The starting design was a 115-residue nanobody directed at a Paraglaciecola protein with an AraC/XylS-type helix-turn-helix domain. The effects on binding described here are computational judgments of predicted structures, and neither the structures nor the outcomes were measured.

Target sequence: MAKPKRFTAKQFTQQLDQVIDSLIEGKHVRPALIQTDVQIRDIAQAFAVNSATLRRWCQEHTALSPRQYLAIYRMGQAKYLLRMGLKPSKVSQRLAFTEHKNFSSVFKRTTNNTPSQFIQNHNNQ

Starting nanobody: QVQLQESGGGLVQAGGSLRLSCAASGSTVSDYSVTWYRQAPGKQREWVATMLFNGFTAYASSVEGRFTLSRDNAKNTVYLQMNSLKPEDTAVYYCNLLDGGREYWGQGTQVTVSS

Co-folded model of the target and the binder:
Amino acid sequence: MAKPKRFTAKQFTQQLDQVIDSLIEGKHVRPALIQTDVQIRDIAQAFAVNSATLRRWCQEHTALSPRQYLAIYRMGQAKYLLRMGLKPSKVSQRLAFTEHKNFSSVFKRTTNNTPSQFIQNHNNQ
Amino acid sequence: QVQLQESGGGLVQAGGSLRLSCAASGSTVSDYSVTWYRQAPGKQREWVATMLFNGFTAYASSVEGRFTLSRDNAKNTVYLQMNSLKPEDTAVYYCNLLDGGREYWGQGTQVTVSS
């Protein structure tokens, strides 16, 4: 059993964000990978730990599971892209969601708005 | 030495709003993941919401759409805006700063929502 690596919350989240970005970018470079969602095991592999260790680290630094973190991170990126004017279907593709319906459901669960509602709220600001 | 002070609790009618504050001293609040928990009498402590270091937020399904986190770095404070309050939101609310196995807690602030 590998000893836990000590991170600050800042160090951990920065490295985790970079790993997630790299995995999403890899799906664009290799179109065959676009049909698979980003997997927790791939994130854990990038940290050179097993999924149980990654789950423990996420809980310790963020109070979230890796699955929750991934969803929140991708939704933060999604909000940015929607504000830049990309249509919801294009945002779903760019962030490597396997289906647009899955994107809309996750977006609503994490932000309490559909992508369309978010765009309308942004335009009314 | 890190210290946290919650404030903003009180008695409010159902449908009302409150804004809780978690003010930190002895540290920079933006260097931590900041989490709100709540505990009603006779119940286990319940996760409410987390603000990650990068500013992204997550909410429990029971409060999503009604509660909003924000952060004011100049005041070193995290806020929990609570709208459309329900009697089931009645609890002592605690803020927590989390940094890799180190936890800092406030004393809690009481929120009471009457029907």
């Amino acid at each position: 059993m590998a000893k836990p690596k000590r991170f600050t919350a800042k160090q951990f989240t920065q490295q985790l964000d970079q790993v997630i970005d790299s995995l999403i970018e890899g799906k664009h470079v290799r179109p065959a990978l676009i049909q698979t969602d980003v997997q927790i095991r791939d994130i854990a592999q990038a940290f050179a730990v097993n999924s149980a260790t990654l789950r423990r680290w996420c809980q310790e630094h963020t109070a979230l599971s890796p699955r929750q973190y991934l969803a929140i991170y991708r939704m933060g990126q999604a909000k940015y892209l929607l504000r830049m004017g990309l249509k919801p279907s294009k945002v779903s593709q760019r962030l490597a969601f396997t289906e647009h319906k899955n994107f809309s459901s996750v977006f609503k669960r994490t932000t309490n708005n559909t992508p369309s509602q978010f765009i309308q709220n942004h335009n009314n600001q | 030495q890190v210290q946290l002070q919650e404030s903003g609790g009180g008695l409010v009618q159902a449908g009302g709003s409150l804004r809780l504050s978690c003010a930190a001293s002895g540290s920079t609040v933006s260097d931590y993941s900041v989490t709100w928990y709540r505990q009603a009498p006779g119940k286990q402590r319940e996760w409410v919401a987390t603000m990650l270091f990068n500013g992204f937020t997550a909410y429990a399904s029971s409060v999503e759409g009604r509660f909003t986190l924000s952060r004011d770095n100049a005041k070193n404070t995290v806020y929990l805006q609570m709208n459309s309050l329900k009697p089931e939101d009645t609890a002592v609310y605690y803020c927590n700063l989390l940094d890799g196995g180190r936890e800092y807690w406030g004393q809690g602030t009481q929120v009471t929502v009457s029907s």

Residues are numbered sequentially along each chain, not by an antibody scheme. The nanobody's CDR2 lay across a largely helical surface: L52 packed against target T62, L64 and Y69, F56 against target I72, Y73 and G76, and A58 against target L64 and I72. Binder F53 rested on target K10, and binder N54 hydrogen-bonded to target D17 and Y69.

In CDR1, S33 hydrogen-bonded to the backbone of target H61. In CDR3, L98 lay along target E60 through A63, and D99 hydrogen-bonded to the backbone of target A9. From the framework, W47 touched target L64, and E64 touched target T110. This design served as the initial lead, and each change below was made in the binder.

The binder with S33→T, in CDR1, was predicted to be a stronger hit than the starting design. Threonine kept serine's hydrogen bond to the backbone of target H61 and also packed against target T62. It offers the same hydroxyl with an extra methyl group, so it probably filled a little spare room without sacrificing the polar contact. T33 was carried forward in the current lead.

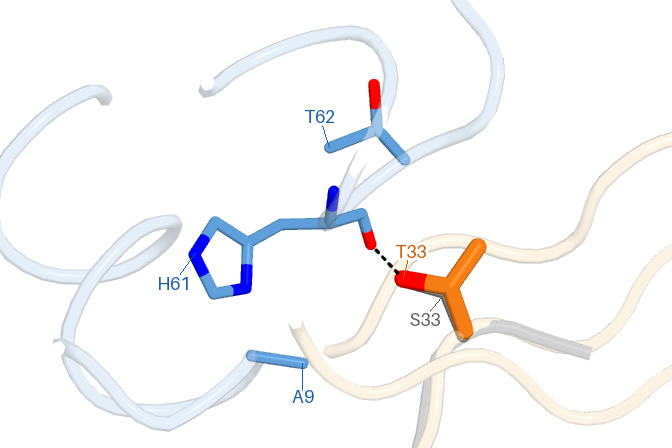
S33→T near target A9, H61 and T62, with the old side chain in gray, the new one in orange and target residues in blue. Dashes in these pictures mark polar contacts in a single prediction; the text follows the consensus of the predictions, so the two can differ.

For the L52→I variant, in CDR2, the predicted affinity declined sharply. Leucine had been packing against target T62 and Y69, but with isoleucine the binder could not be placed reliably on the target. Isoleucine branches closer to the backbone and may have fitted these particular surroundings poorly, though there were no dependable contacts to confirm that. Leucine stayed.

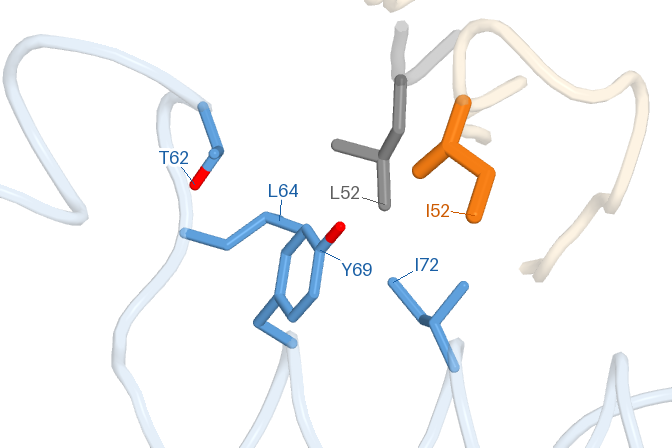
L52→I beside target T62, L64, Y69 and I72.

Judged against the current lead, the modelled hold of the A58→G variant, also in CDR2, was firmer. Alanine had packed against target L64 and I72, whereas glycine only grazed I72. Lost packing does not explain a gain. Removing the methyl group, or freeing the backbone, may have let CDR2 settle differently, and binder L52 did now lie against target Y69 and I72. G58 joined T33 in the current lead.

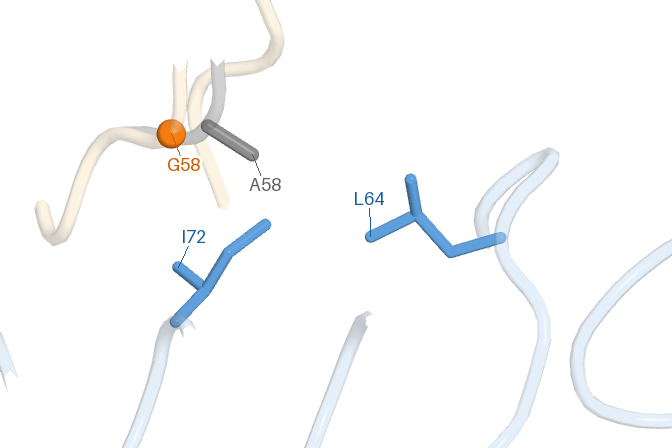
A58→G beside target L64 and I72.

With L98→K in CDR3, the binder was expected to bind about as before. Leucine had covered target E60, H61, T62 and A63, while lysine touched only E60 and A63. Elsewhere, binder N54 lost its hydrogen bond to target D17. Lysine's long hydrocarbon stem can stand in for some of leucine's packing, which may be why it was tolerated, but it formed no salt bridge with E60. The change was not kept.

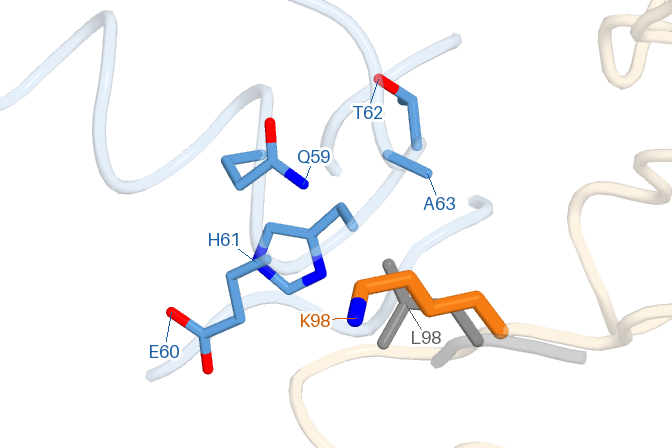
L98→K along target Q59 through A63.

In a new L52→I variant, this time made with G58 in place, the computed hold on the target was essentially unchanged. Isoleucine packed against target Y69 and I72 just as leucine did, although the bond from binder N54 to target D17 was lost. The two isoleucine variants differed only at binder position 58, so glycine there may have made the loop more accommodating. A substitution's effect can depend on its neighbors. With nothing gained, the current lead kept leucine.

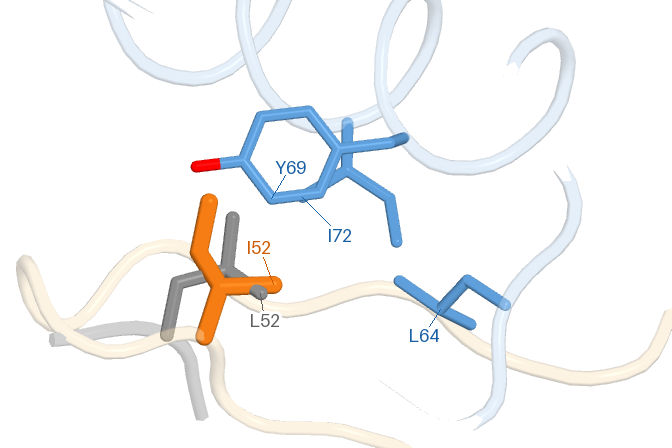
L52→I in the G58 background, beside target L64, Y69 and I72.

The prediction for L52→F was weaker binding. Phenylalanine retained leucine's contacts with target Y69 and I72 and extended to target T62 and L64. Binder N54 gained a hydrogen bond to target Y69, but binder L98 came away from target T62. The ring may have won its extra contacts by displacing neighboring parts of the interface, and touching more residues need not mean fitting better. The change was dropped.

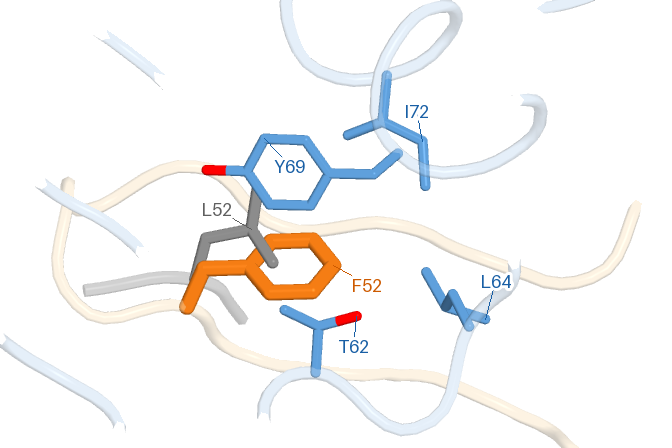
L52→F among target T62, L64, Y69 and I72.

The binder with L52→W came out as a far weaker predicted hit than the current lead. Leucine's packing on target Y69 and I72 gave way to a complex with no trustworthy arrangement. Taken with phenylalanine, this suggested a site with limited room, where larger rings became progressively harder to accommodate. Leucine was retained.

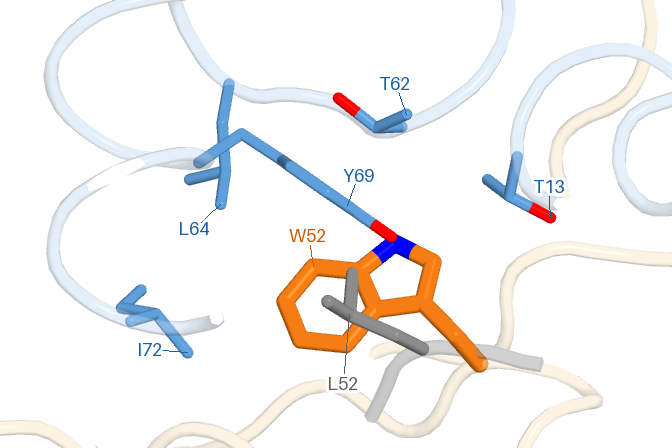
L52→W with target T13, T62, L64, Y69 and I72.

For the D99→W variant, in CDR3, the computed affinity fell steeply. Aspartate had packed against target A9 and hydrogen-bonded to its backbone, while tryptophan made no consistent contact with the target. A carboxylate is a good acceptor for an exposed backbone NH, a role the indole ring cannot play. The change probably removed a polar anchor and supplied bulk that had nowhere useful to go, and it was discarded.

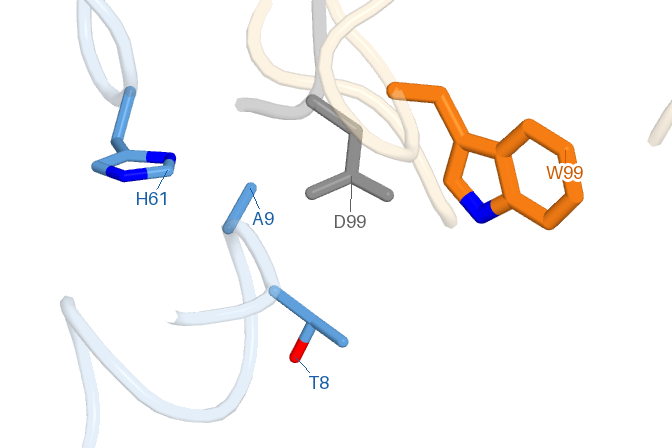
D99→W near target T8, A9 and H61.

Compared with the current lead, the L98→F variant had a looser predicted hold. Phenylalanine covered the same stretch as leucine, target E60 through A63, so the differences lay elsewhere. Binder T33 lost both its bond to the backbone of target H61 and its packing on target T62, and binder W47 left target L64. Binder D31 gained a salt bridge with target K10. The rigid ring may have nudged the nanobody into a less favorable seating, and L98 stayed.

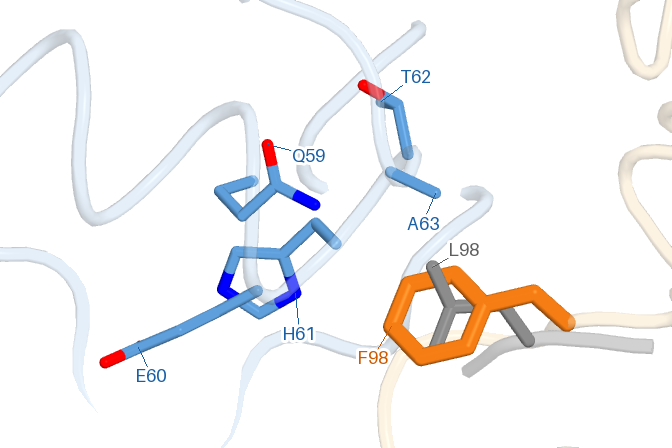
L98→F along target Q59 through A63.

Once G58→L was introduced, the binder was modelled as binding much more loosely. Glycine had only brushed target I72, and with leucine no convincing bound position emerged. The order at this position was now glycine, then alanine, with leucine faring badly. That suggested CDR2 needed clearance here, even with hydrophobic target residues L64 and I72 close by. Glycine remained.

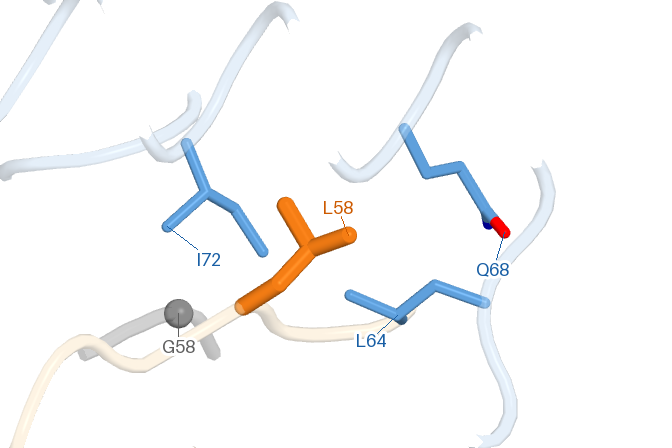
G58→L near target L64, Q68 and I72.

In the F56→R variant, in CDR2, the predicted hold was weaker. Phenylalanine had lain against target Y73, G76 and Q77. Arginine packed on target I72 and Y73 and formed a salt bridge with target D17, which lost its hydrogen bond to binder N54. Other contacts appeared too: binder W47 with target Q68, binder L52 with target T62, and a salt bridge from binder E64 to target R109.

These additions apparently did not make up for the ring. A glycine such as target G76 leaves a shallow patch on a helix that a flat aromatic side chain can cover well, while exposed salt bridges often yield little because water competes for both charges. F56 was kept.

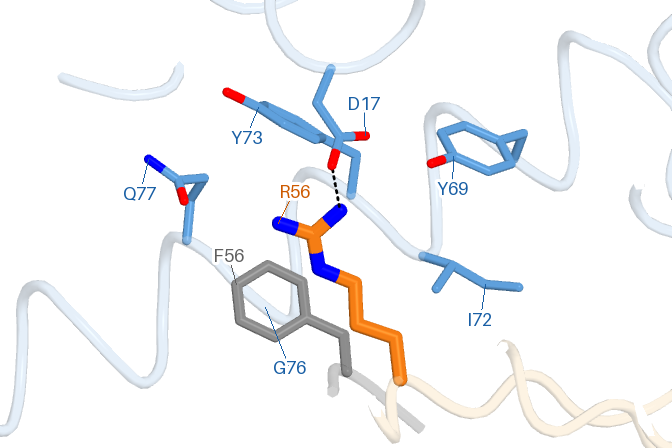
F56→R with target D17, Y69, I72, Y73, G76 and Q77.

By the prediction, D99→E made no real difference to binding. Glutamate reproduced aspartate's packing on target A9 and its hydrogen bond to that backbone, although binder L98 lost contact with target E60. Set beside the tryptophan result, this suggested that the carboxylate mattered more than the exact length of the side chain. The current lead kept D99.

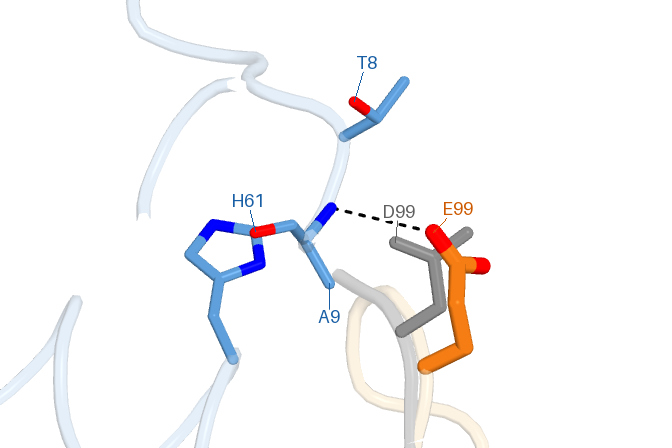
D99→E near target T8, A9 and H61.

The binder carrying L52→D was computed to be a much weaker hit than the current lead. Where leucine had nestled against target Y69 and I72, aspartate left the binding position unresolved. Burying a charge against nonpolar side chains means stripping away its water with little in return, and the nearby acidic target D17 may have added repulsion. The change was set aside.

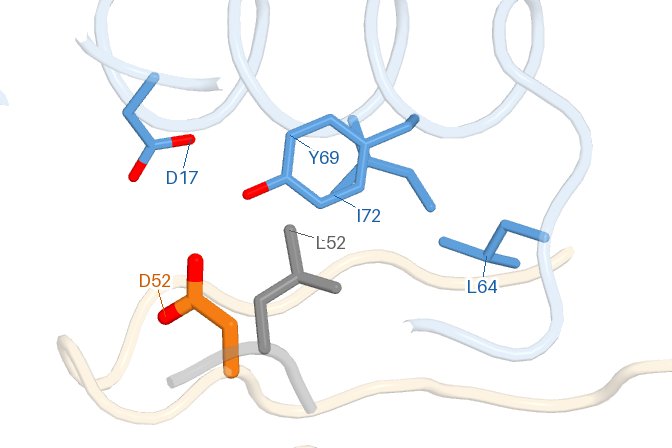
L52→D with target D17, L64, Y69 and I72.

For F56→D, the expected affinity dropped heavily. The ring's contacts with target Y73, G76 and Q77 were not replaced by any credible binding arrangement. Aspartate is short and charged, and lacks even the long stem with which arginine had kept some packing, which plausibly explains why it did worse. Phenylalanine stayed.

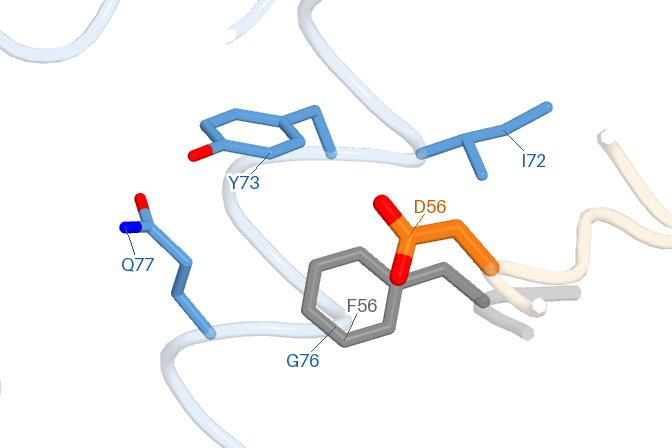
F56→D laid onto the earlier design's pose, beside target I72, Y73, G76 and Q77.

Set against the current lead, the modelled grip of the L52→N variant was far looser. Again, leucine's packing on target Y69 and I72 was exchanged for an uncertain placement of the binder. Asparagine resembles aspartate in size but is neutral, so charge alone was unlikely to explain that earlier result. The site seemed to require nonpolar surface, and leucine was retained.

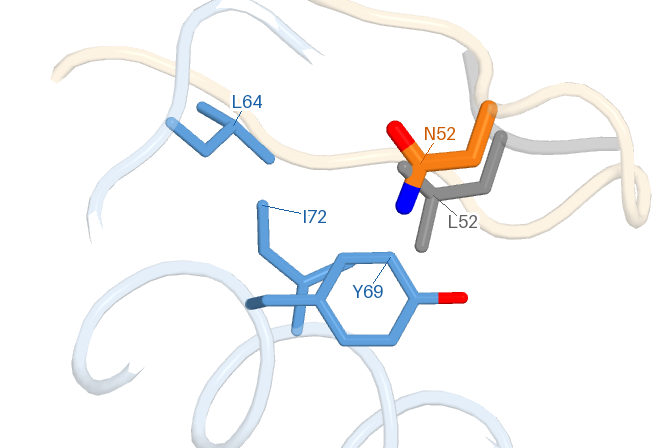
L52→N laid onto the earlier design's pose, beside target L64, Y69 and I72.

With F56→A in place, the binder was predicted to bind more loosely. Alanine gave up the ring's packing on target Y73, G76 and Q77 and made only glancing contact with target I72. Binder N54 lost its bond to target D17, while binder G65 gained a backbone hydrogen bond to target N112. Since alanine removes the ring without adding a charge, the result suggested that the ring itself contributed. F56 remained.

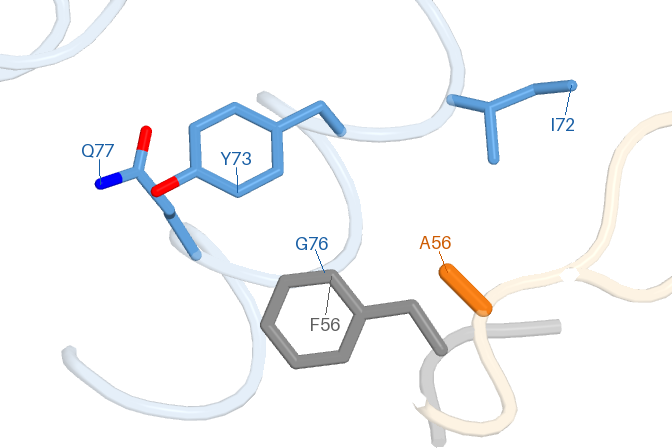
F56→A beside target I72, Y73, G76 and Q77.

In the F53→S variant, in CDR2, the computed hold on the target was stronger. Phenylalanine had packed against target A9 and K10, whereas serine hydrogen-bonded to target T13. CDR1 took over the vacated surface: binder Y32 packed on target A9, and binder D31 packed and formed a salt bridge with target K10. Meanwhile, binder T33 and L98 lost their contacts with target H61, and binder W47 left target L64.

A small hydroxyl side chain probably suited this fairly polar helix and made room for CDR1. The D31 salt bridge had also appeared with L98→F, so it did not guarantee a gain by itself. S53 was carried forward.

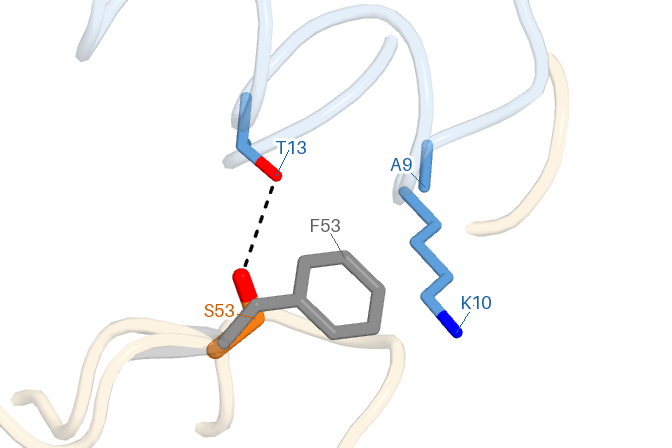
F53→S beside target A9, K10 and T13.

That variant was the best design overall. It combined S33→T, A58→G and F53→S, had a confidently modelled interface, and was predicted to bind far better than the starting nanobody.

Final nanobody: QVQLQESGGGLVQAGGSLRLSCAASGSTVSDYTVTWYRQAPGKQREWVATMLSNGFTGYASSVEGRFTLSRDNAKNTVYLQMNSLKPEDTAVYYCNLLDGGREYWGQGTQVTVSS

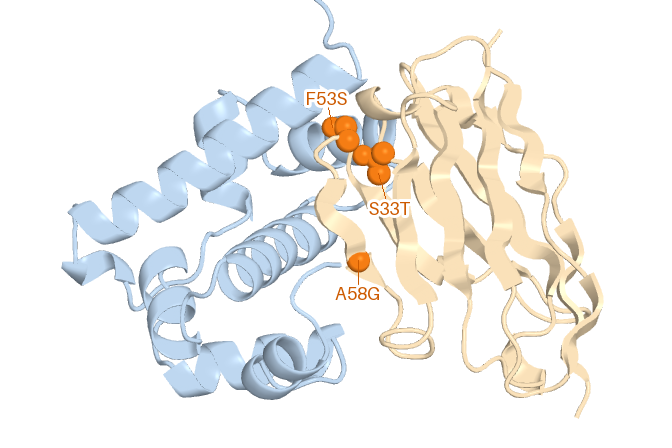
The whole final complex, with the target in pale blue, the binder in pale orange and the side chains that differ from the start as orange spheres.

For this target, the predictions favor a well-fitted hydrophobic core on the helix running from Y69 to Q77. Binder position 52 did best with a medium aliphatic side chain, leucine against target Y69, I72 and Y73, with isoleucine tolerated only alongside G58. Position 56 favored phenylalanine over target Y73, G76 and Q77, and position 58 favored glycine. Beside this core, binder T33 packed on target T62, and binder L98 on target E60 and A63.

Around the core, the predictions favor polar partners. Binder S53 bonded to target T13, and an acidic residue was preferred at binder position 99, although D99 was not among the final design's contacts. The final model also paired binder D31 with target K10, binder N54 with target D17, binder E64 with target K79, and the backbone of binder G101 with that of target E60, but none of those binder positions was varied. The predictions argue against aromatic or polar side chains at binder position 52, charge or truncation at 56, bulk at 58, and large rings at 53, 98 and 99.